An arginine ends the chain of the target, a DUF4352 domain-containing protein from Thermomonosporaceae, and marks one edge of a site made of strands and acidic loops. The binder was a nanobody, numbered here sequentially along its chain, as is the target. All structures and binding changes were computed and scored by a predictive model, with nothing measured at the bench.

Target: MRLSTRLATTAAALLLAAGALTGCSPLGGESSSAGARSGGSAGEAVAEGEPGFDNTGEPVTKGTFDSPIAPGAKVDIAIMGLKVRGRLATLLTQFTPRIPPGGEDNPNPYELNGRNGLGTSLIDPVNLKRYVVVKDSGGKELETHDIFTHIANNQTGNFSYTFAAPPENVKAVDVQIGSWPTFRNIPVER

Starting nanobody: QVQLVESGGALVQPGGSLRLSCAASGFTVSSYSMRWYRQAPGKEREWVATISSGSDDTAYEDSVKGRFTISRDDARNTVYLQMNSLKPEDTAVYYCAKSEWGPQGFFWSMSWGQGTQVTVSS

Computed backbone of the complex, before any changes:
Amino acid sequence: MRLSTRLATTAAALLLAAGALTGCSPLGGESSSAGARSGGSAGEAVAEGEPGFDNTGEPVTKGTFDSPIAPGAKVDIAIMGLKVRGRLATLLTQFTPRIPPGGEDNPNPYELNGRNGLGTSLIDPVNLKRYVVVKDSGGKELETHDIFTHIANNQTGNFSYTFAAPPENVKAVDVQIGSWPTFRNIPVER
Amino acid sequence: QVQLVESGGALVQPGGSLRLSCAASGFTVSSYSMRWYRQAPGKEREWVATISSGSDDTAYEDSVKGRFTISRDDARNTVYLQMNSLKPEDTAVYYCAKSEWGPQGFFWSMSWGQGTQVTVSS
């Protein structure tokens, strides 16, 4: 189960430091990062990129919501995508805490949700099913842990959640995260 | 090396149609999820449409559903965005993007083209 929560940032180091500054939105390949894991760790085939392409991902949707962690606090939540690999689908999200001065400097998503678990789930409106995060053989959820993972205020943290893949006739799902409004119409990328 | 080149942007009147092309080199478009984004002046870049890798499944942002169609031509290694019933609100620079997932599934990165300008105005 720890596979998906291991450090993923190995990739970033390699490249971007070198050529990232050549233009406004250049993107070199996203490289296979650092070759950290043999091909299996890369997930998909990785193409080498050339400077001139922006390698910063953009969400499918995002919003700024009230956070019960403190008066006036907000959180930016972005849905980056939902990708099927085999029989599993992985949702990638980002959280950016926006806590006023004098408040918590390094919250976790559990705290941002008012000290309640996020219960992140997918809603399949075609088959009227709700998907919860799957567990590994040891009973651990395949997700970024919402209590043990902290995000510095005003900085962005990545959070992933793995589900059983919806059937192929489901082209989009809704996403529920914590107490925040539902993110609708998120494409299932196969 | 990966390259994406968008073309086909133009000035059109409301109700008109355009077909944008995104010619790819350095990778095979059918092996990756491909997306279109757009950015209007003074606004953040927003997602428009996605076509899945390995299948022809597509999805669209609500305001373009029924008017825009994303497709690909594997023989030409090109992704298209057919835009019909254009509205002034569709005025933006349109970008094609290749989606890549990091090795641990926690990072999402994209390769982008330079964009093509679509202007819908009478």

In the starting model, the binder's CDR1 and CDR2 met the target's last residues, Glu189 and Arg190. The framework lay against target Glu58, Val60 and Pro187, and CDR3 covered the strand residues Met80 and Leu92. This was the first working design, and each variant was built on and compared with the working design of the moment.

M110D replaced a CDR3 methionine that rested on target Gly57. The substitution was expected to reduce affinity. No reliable pose emerged, but a carboxylate may have been unwelcome so near target Glu58.

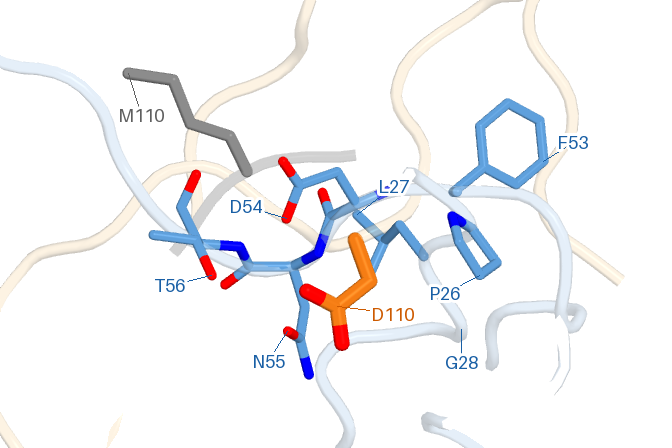
M110D overlaid on the earlier pose near target Phe53, Asp54, Asn55 and Thr56, with the old side chain gray, the new one orange and target residues blue. Only one of the repeated predictions is pictured each time, with dashes for its possible hydrogen bonds; the text counts only contacts that most of the models share.

In CDR1, R35K changed an arginine that formed a salt bridge with target Glu189 and a hydrogen bond to the Met80 backbone. The variant was inferior by the score and could not be placed with confidence. Lysine kept the charge but probably could not span both partners as the broader guanidinium group did.

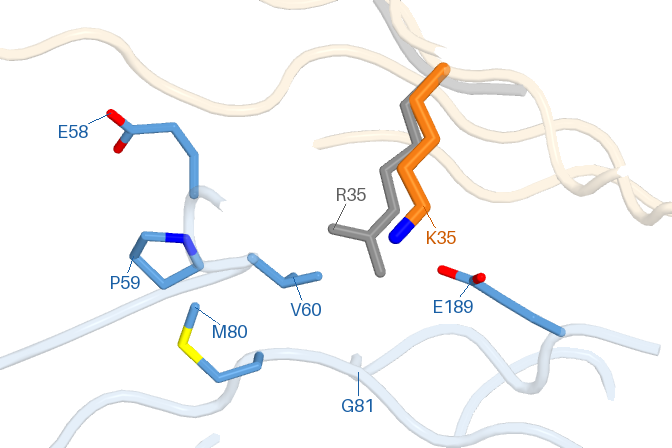
R35K overlaid on the earlier pose, with target Met80, Gly81 and Glu189.

D57K reversed the charge of a CDR2 aspartate paired with target Lys171 and Arg190. This variant was expected to be a weaker binder. Its pose was uncertain, and the likely cause was repulsion where two salt bridges had been.

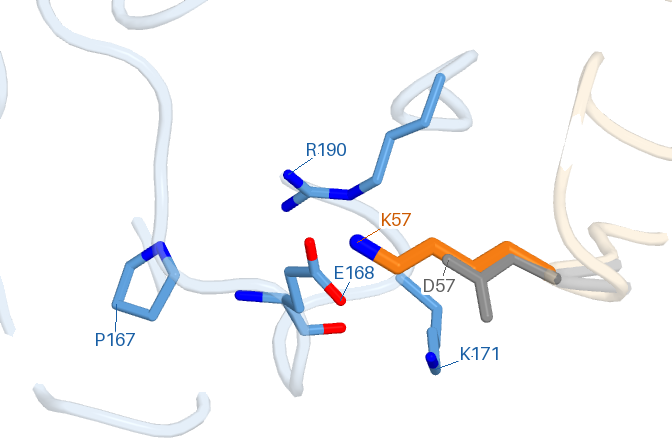
D57K overlaid on the earlier pose, with target Glu168, Lys171 and Arg190.

W108F shrank the CDR3 aromatic residue lying on target Met80 and Leu92. It was expected to enhance affinity greatly, and the variant became the working design. The pose shifted: Phe108 lay against target Gly57 and Met80, and binder Trp101 lost contact with target Leu82. The smaller ring may have fitted more easily between loop and strand.

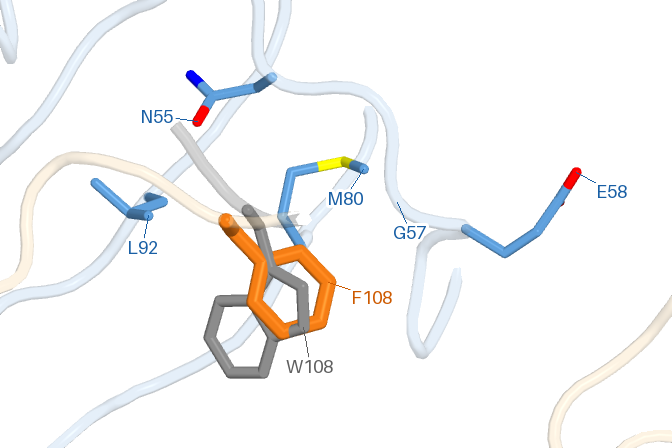
W108F in the new pose, with target Gly57, Met80 and Leu92.

F106P+S109I altered two CDR3 residues, Phe106 on target Thr90 and Ser160, and Ser109 on target Thr56. The pair was far inferior by the score and gave no dependable pose. Proline and a branched isoleucine could each have restricted the loop's shape, and their effects could not be separated.

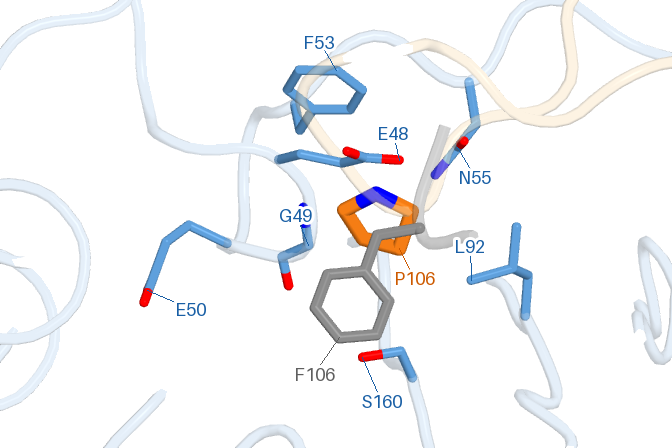
F106P from the pair, overlaid on the earlier pose near target Glu50, Phe53 and Ser160.

F107G removed a CDR3 ring that touched target Phe53. The variant was expected to be a stronger binder and was carried forward. The backbones of binder Gly107 and Gln104 now hydrogen-bonded to target Glu50, while binder Glu100 settled against target Phe53. Glycine plausibly gave CDR3 the room and flexibility to approach this loop.

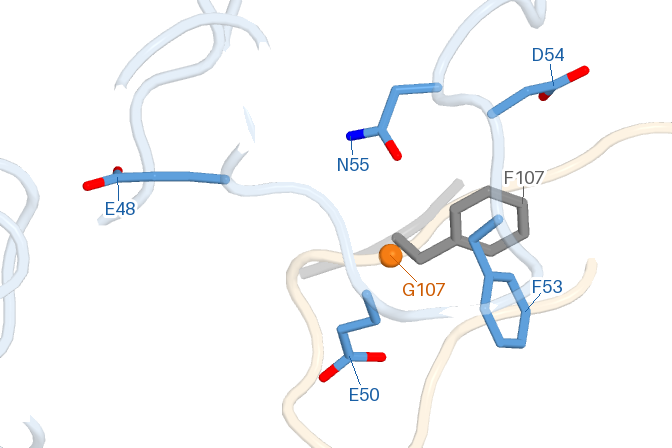
F107G beside target Glu50, Phe53 and Asn55.

Next came F106W+M110Y. Binder Phe106 had touched target Gly49 and Glu50 and bonded to Asn55 through its backbone, while Met110 lay on target Gly57 and Glu58. The combination was expected to reduce affinity sharply. Trp106 made hydrogen bonds to target Glu50 and Ser160, and Tyr110 to the Glu58 backbone, but binder Phe108 left target Met80. The added bulk may have cost more in hydrophobic packing than the new bonds repaid, though neither substitution was tested alone.

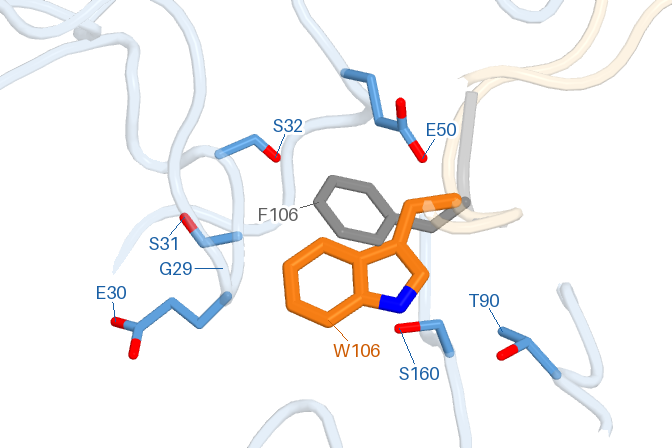
F106W from the pair, with target Glu50, Thr90 and Ser160.

E100N shortened and neutralized the CDR3 glutamate resting on target Phe53. The result was inferior by the score. In a shifted pose, Asn100 touched target Pro51 and binder Phe108 gained backbone bonds, but hydrogen bonds to target Glu189, Arg85 and Glu50 were lost. Binder Asp57 also came close to the like-charged target Glu168, so the cost seemed to be spread across the interface.

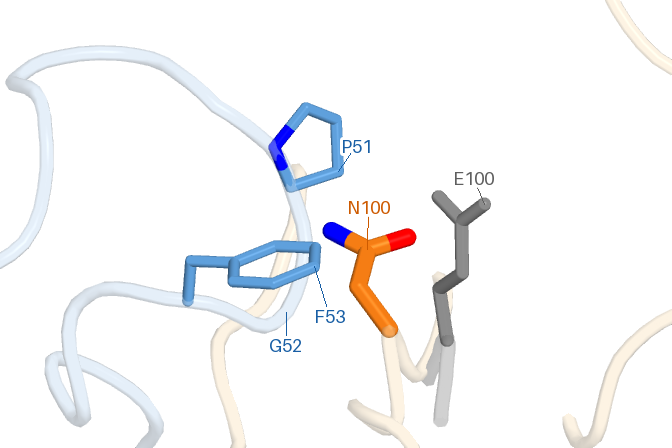
E100N with target Pro51, Gly52 and Phe53.

G107K put a long, positive side chain on the glycine whose backbone bonded to target Glu50. A weaker binder was expected. Lys107 engaged target Glu48 instead, while binder Gln104 lost target Glu50 and binder Glu100 lost Phe53. The side chain apparently disturbed the close approach that glycine allowed, despite the acidic surroundings.

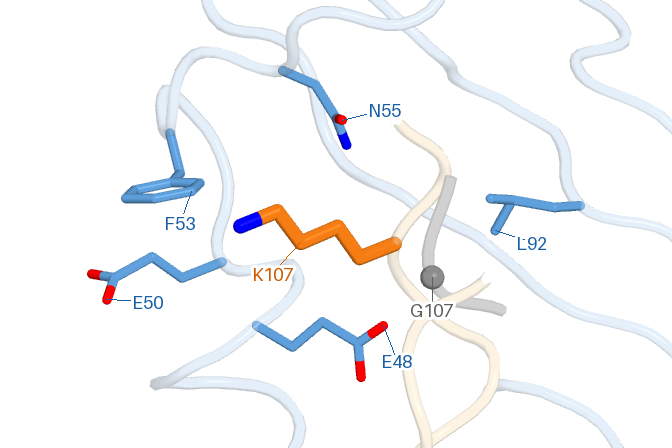
G107K with target Glu48, Glu50 and Phe53.

F106N+F108K made two CDR3 phenylalanines polar. Phe106 had lain on target Gly49 and Glu50, Phe108 on target Gly57, Met80 and Leu92, and both backbones had bonded to Asn55. The variant was expected to be a much weaker binder, and its placement was unresolved. A charge on the hydrophobic patch was a plausible cause, although losing the other ring may also have mattered.

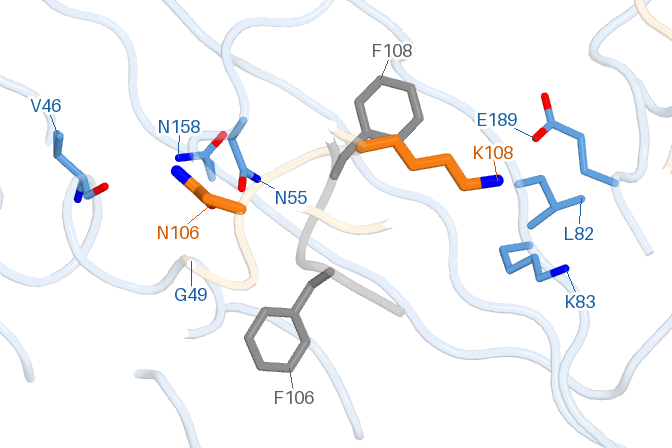
F106N+F108K overlaid on the earlier pose, with target Gly49, Asn55, Leu82 and Lys83.

F108V exchanged the same ring over target Gly57, Met80 and Leu92 for a small aliphatic group. This was expected to reduce affinity. Val108 still reached Met80 and Leu92 and made backbone bonds along target Asn55 to Gly57, but binder Arg45 lost target Glu58 and binder Gly107 lost its bond to Glu50. Valine probably underfilled a space that tryptophan had crowded.

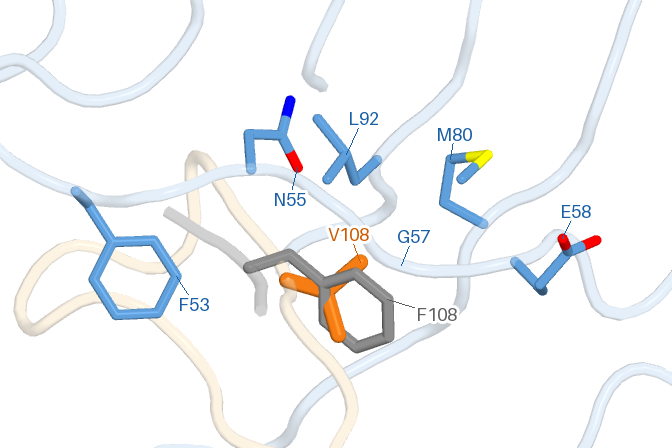
F108V with target Asn55, Gly57, Met80 and Leu92.

In CDR2, S52Y enlarged a serine that hydrogen-bonded to the backbone of target Arg190. By the score, the variant was far inferior. No trustworthy pose was obtained, and there was probably too little room for a ring against the target's chain end.

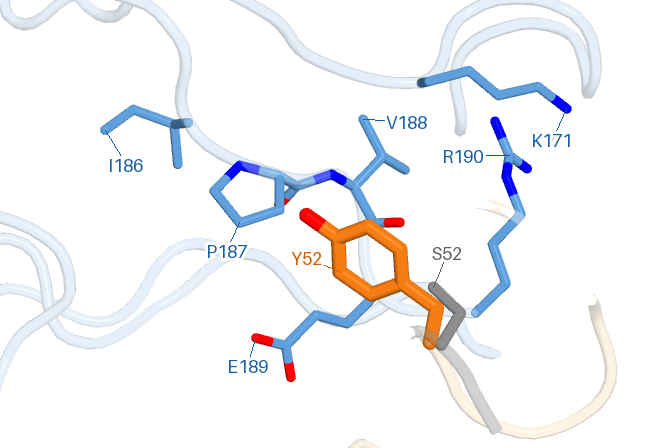
S52Y overlaid on the earlier pose, with target Val188, Glu189 and Arg190.

G107Y placed an aromatic residue where the glycine backbone met target Glu50. The substitution was expected to reduce affinity. Like lysine, Tyr107 turned to target Glu48. Binder Gln104 and Phe106 both lost Glu50, with Phe106 now touching target Ser160. Phenylalanine, lysine and tyrosine had all trailed glycine, which suggested a problem of bulk.

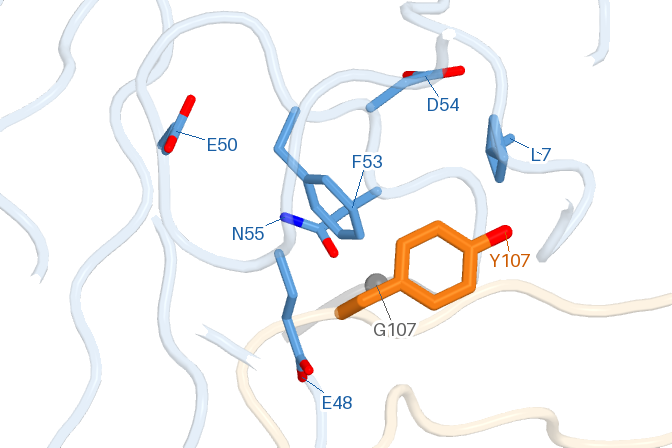
G107Y with target Glu48, Glu50 and Phe53.

D57K was made again on the current working design, where the aspartate still bridged target Lys171 and Arg190. This time a much weaker binder was expected. The pose was again uncertain, consistent with charge repulsion that the changes in CDR3 could not offset.

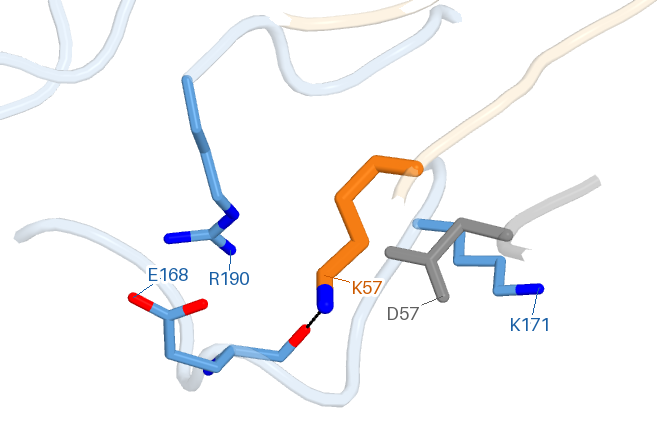
D57K with target Glu168, Lys171 and Arg190.

S99V+E100N changed neighbors in CDR3: Ser99 had no steady target contact, and Glu100 leaned on target Phe53. The pair was expected to enhance affinity and entered the working design. Asn100 lay against target Val46 and Phe53 and hydrogen-bonded to Glu50, while Val99 only grazed target Glu44 and Glu189. Binder Tyr32 gained contacts with target Glu44 and Ala45, and binder Val2 with Glu50, as binder Pro103 and Gln104 released target Arg85 and Glu50, respectively. Since E100N alone had been inferior on the same background, valine made the difference, perhaps by shaping the base of the loop. Whether it would have helped without asparagine was not tested.

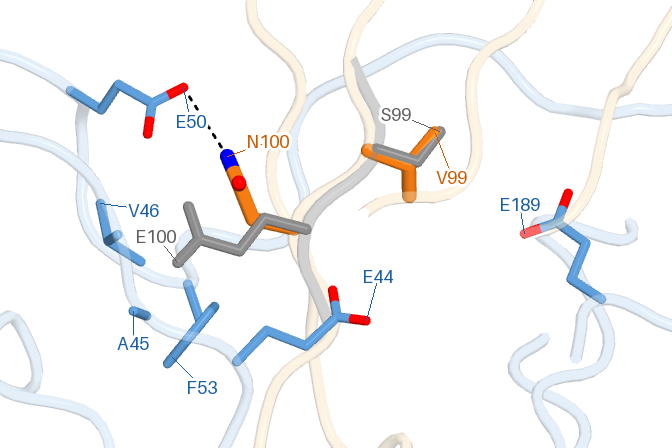
S99V+E100N in the new pose, with target Glu44, Val46, Glu50 and Phe53.

N100R+G107N replaced the asparagine on target Val46, Glu50 and Phe53, along with a glycine that now only brushed target Phe53, Asn55 and Leu92. Affinity was expected to stay about the same, and the working design was retained. Arg100 formed a salt bridge with target Glu50 and bonded to the Pro51 backbone, and Asn107 touched target Phe53. However, binder Tyr32 lost target Glu44 and Ala45, and binder Lys98 no longer lay against Glu50. Gains and losses appeared to cancel.

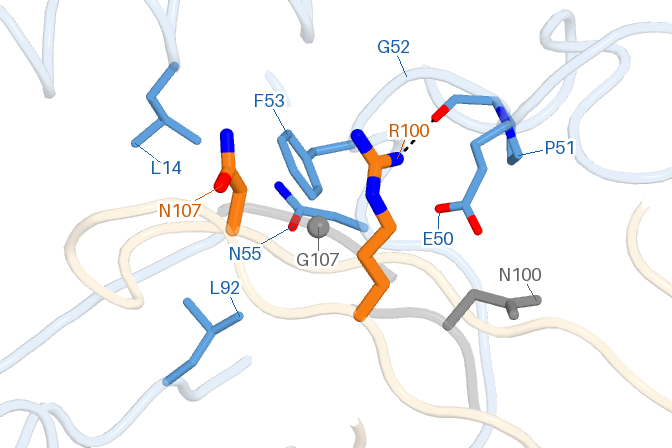
N100R+G107N with target Glu50, Pro51, Phe53 and Asn55.

Y32M+P103G changed the CDR1 tyrosine on target Glu44 and Ala45 and the CDR3 proline on target Ala42, Gly43 and Phe53. The variant was inferior by the score. Met32 found no steady partner, and although the Gly103 backbone bonded to target Glu50 and Arg85, binder Val2 and Lys98 lost Glu50, including the lysine's salt bridge. Either the missing tyrosine contacts or a looser CDR3 could have been responsible.

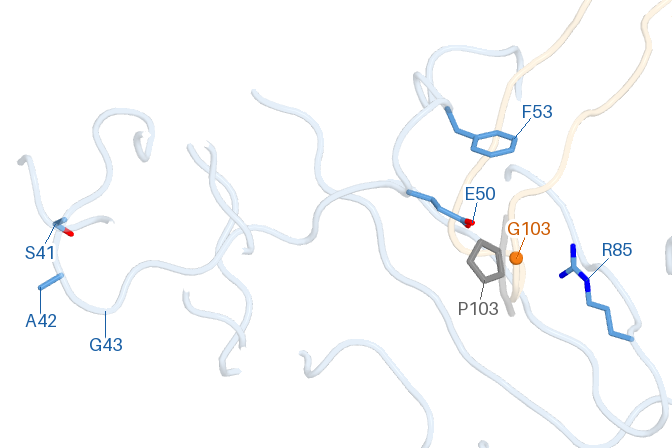
P103G from the pair, with target Ala42, Gly43, Glu50, Phe53 and Arg85.

The best design overall carried S99V+E100N+F107G+W108F. It was expected to be a far stronger binder than the start, and its interface was predicted with confidence.

Final nanobody: QVQLVESGGALVQPGGSLRLSCAASGFTVSSYSMRWYRQAPGKEREWVATISSGSDDTAYEDSVKGRFTISRDDARNTVYLQMNSLKPEDTAVYYCAKVNWGPQGFGFSMSWGQGTQVTVSS

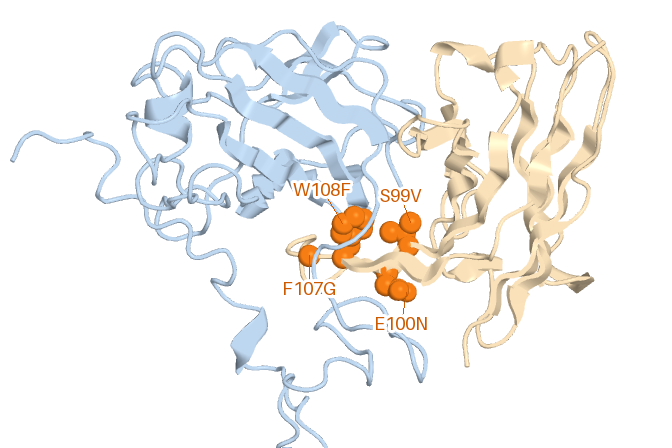
The whole final complex, with the target pale blue, the binder pale orange and side chains that differ from the start as orange spheres.

Around the target's chain end, the predictions favored matched charges and a close fit: binder Arg35 for target Glu189 and the Met80 backbone, binder Asp57 for target Lys171 and Arg190, and a small Ser52 against the Arg190 backbone. Over target Met80 and Leu92, they favored a medium-sized hydrophobic ring at binder position 108, with phenylalanine ahead of both tryptophan and valine. Binder Tyr37, Trp47 and Trp101 also carried contacts in the model but were never varied.

Along the target loop bearing Glu44, Glu50 and Phe53, the preferred binder had glycine at 107 and Val99 together with Asn100, supported by Tyr32, Lys98 and Pro103. Arg100 with Asn107 was a comparable alternative. The predictions argued against lysine at binder position 35 or 57, aspartate at 110, and large side chains at 52 or 107. Replacing binder Phe106 was also unfavorable, though it was only ever changed alongside another residue.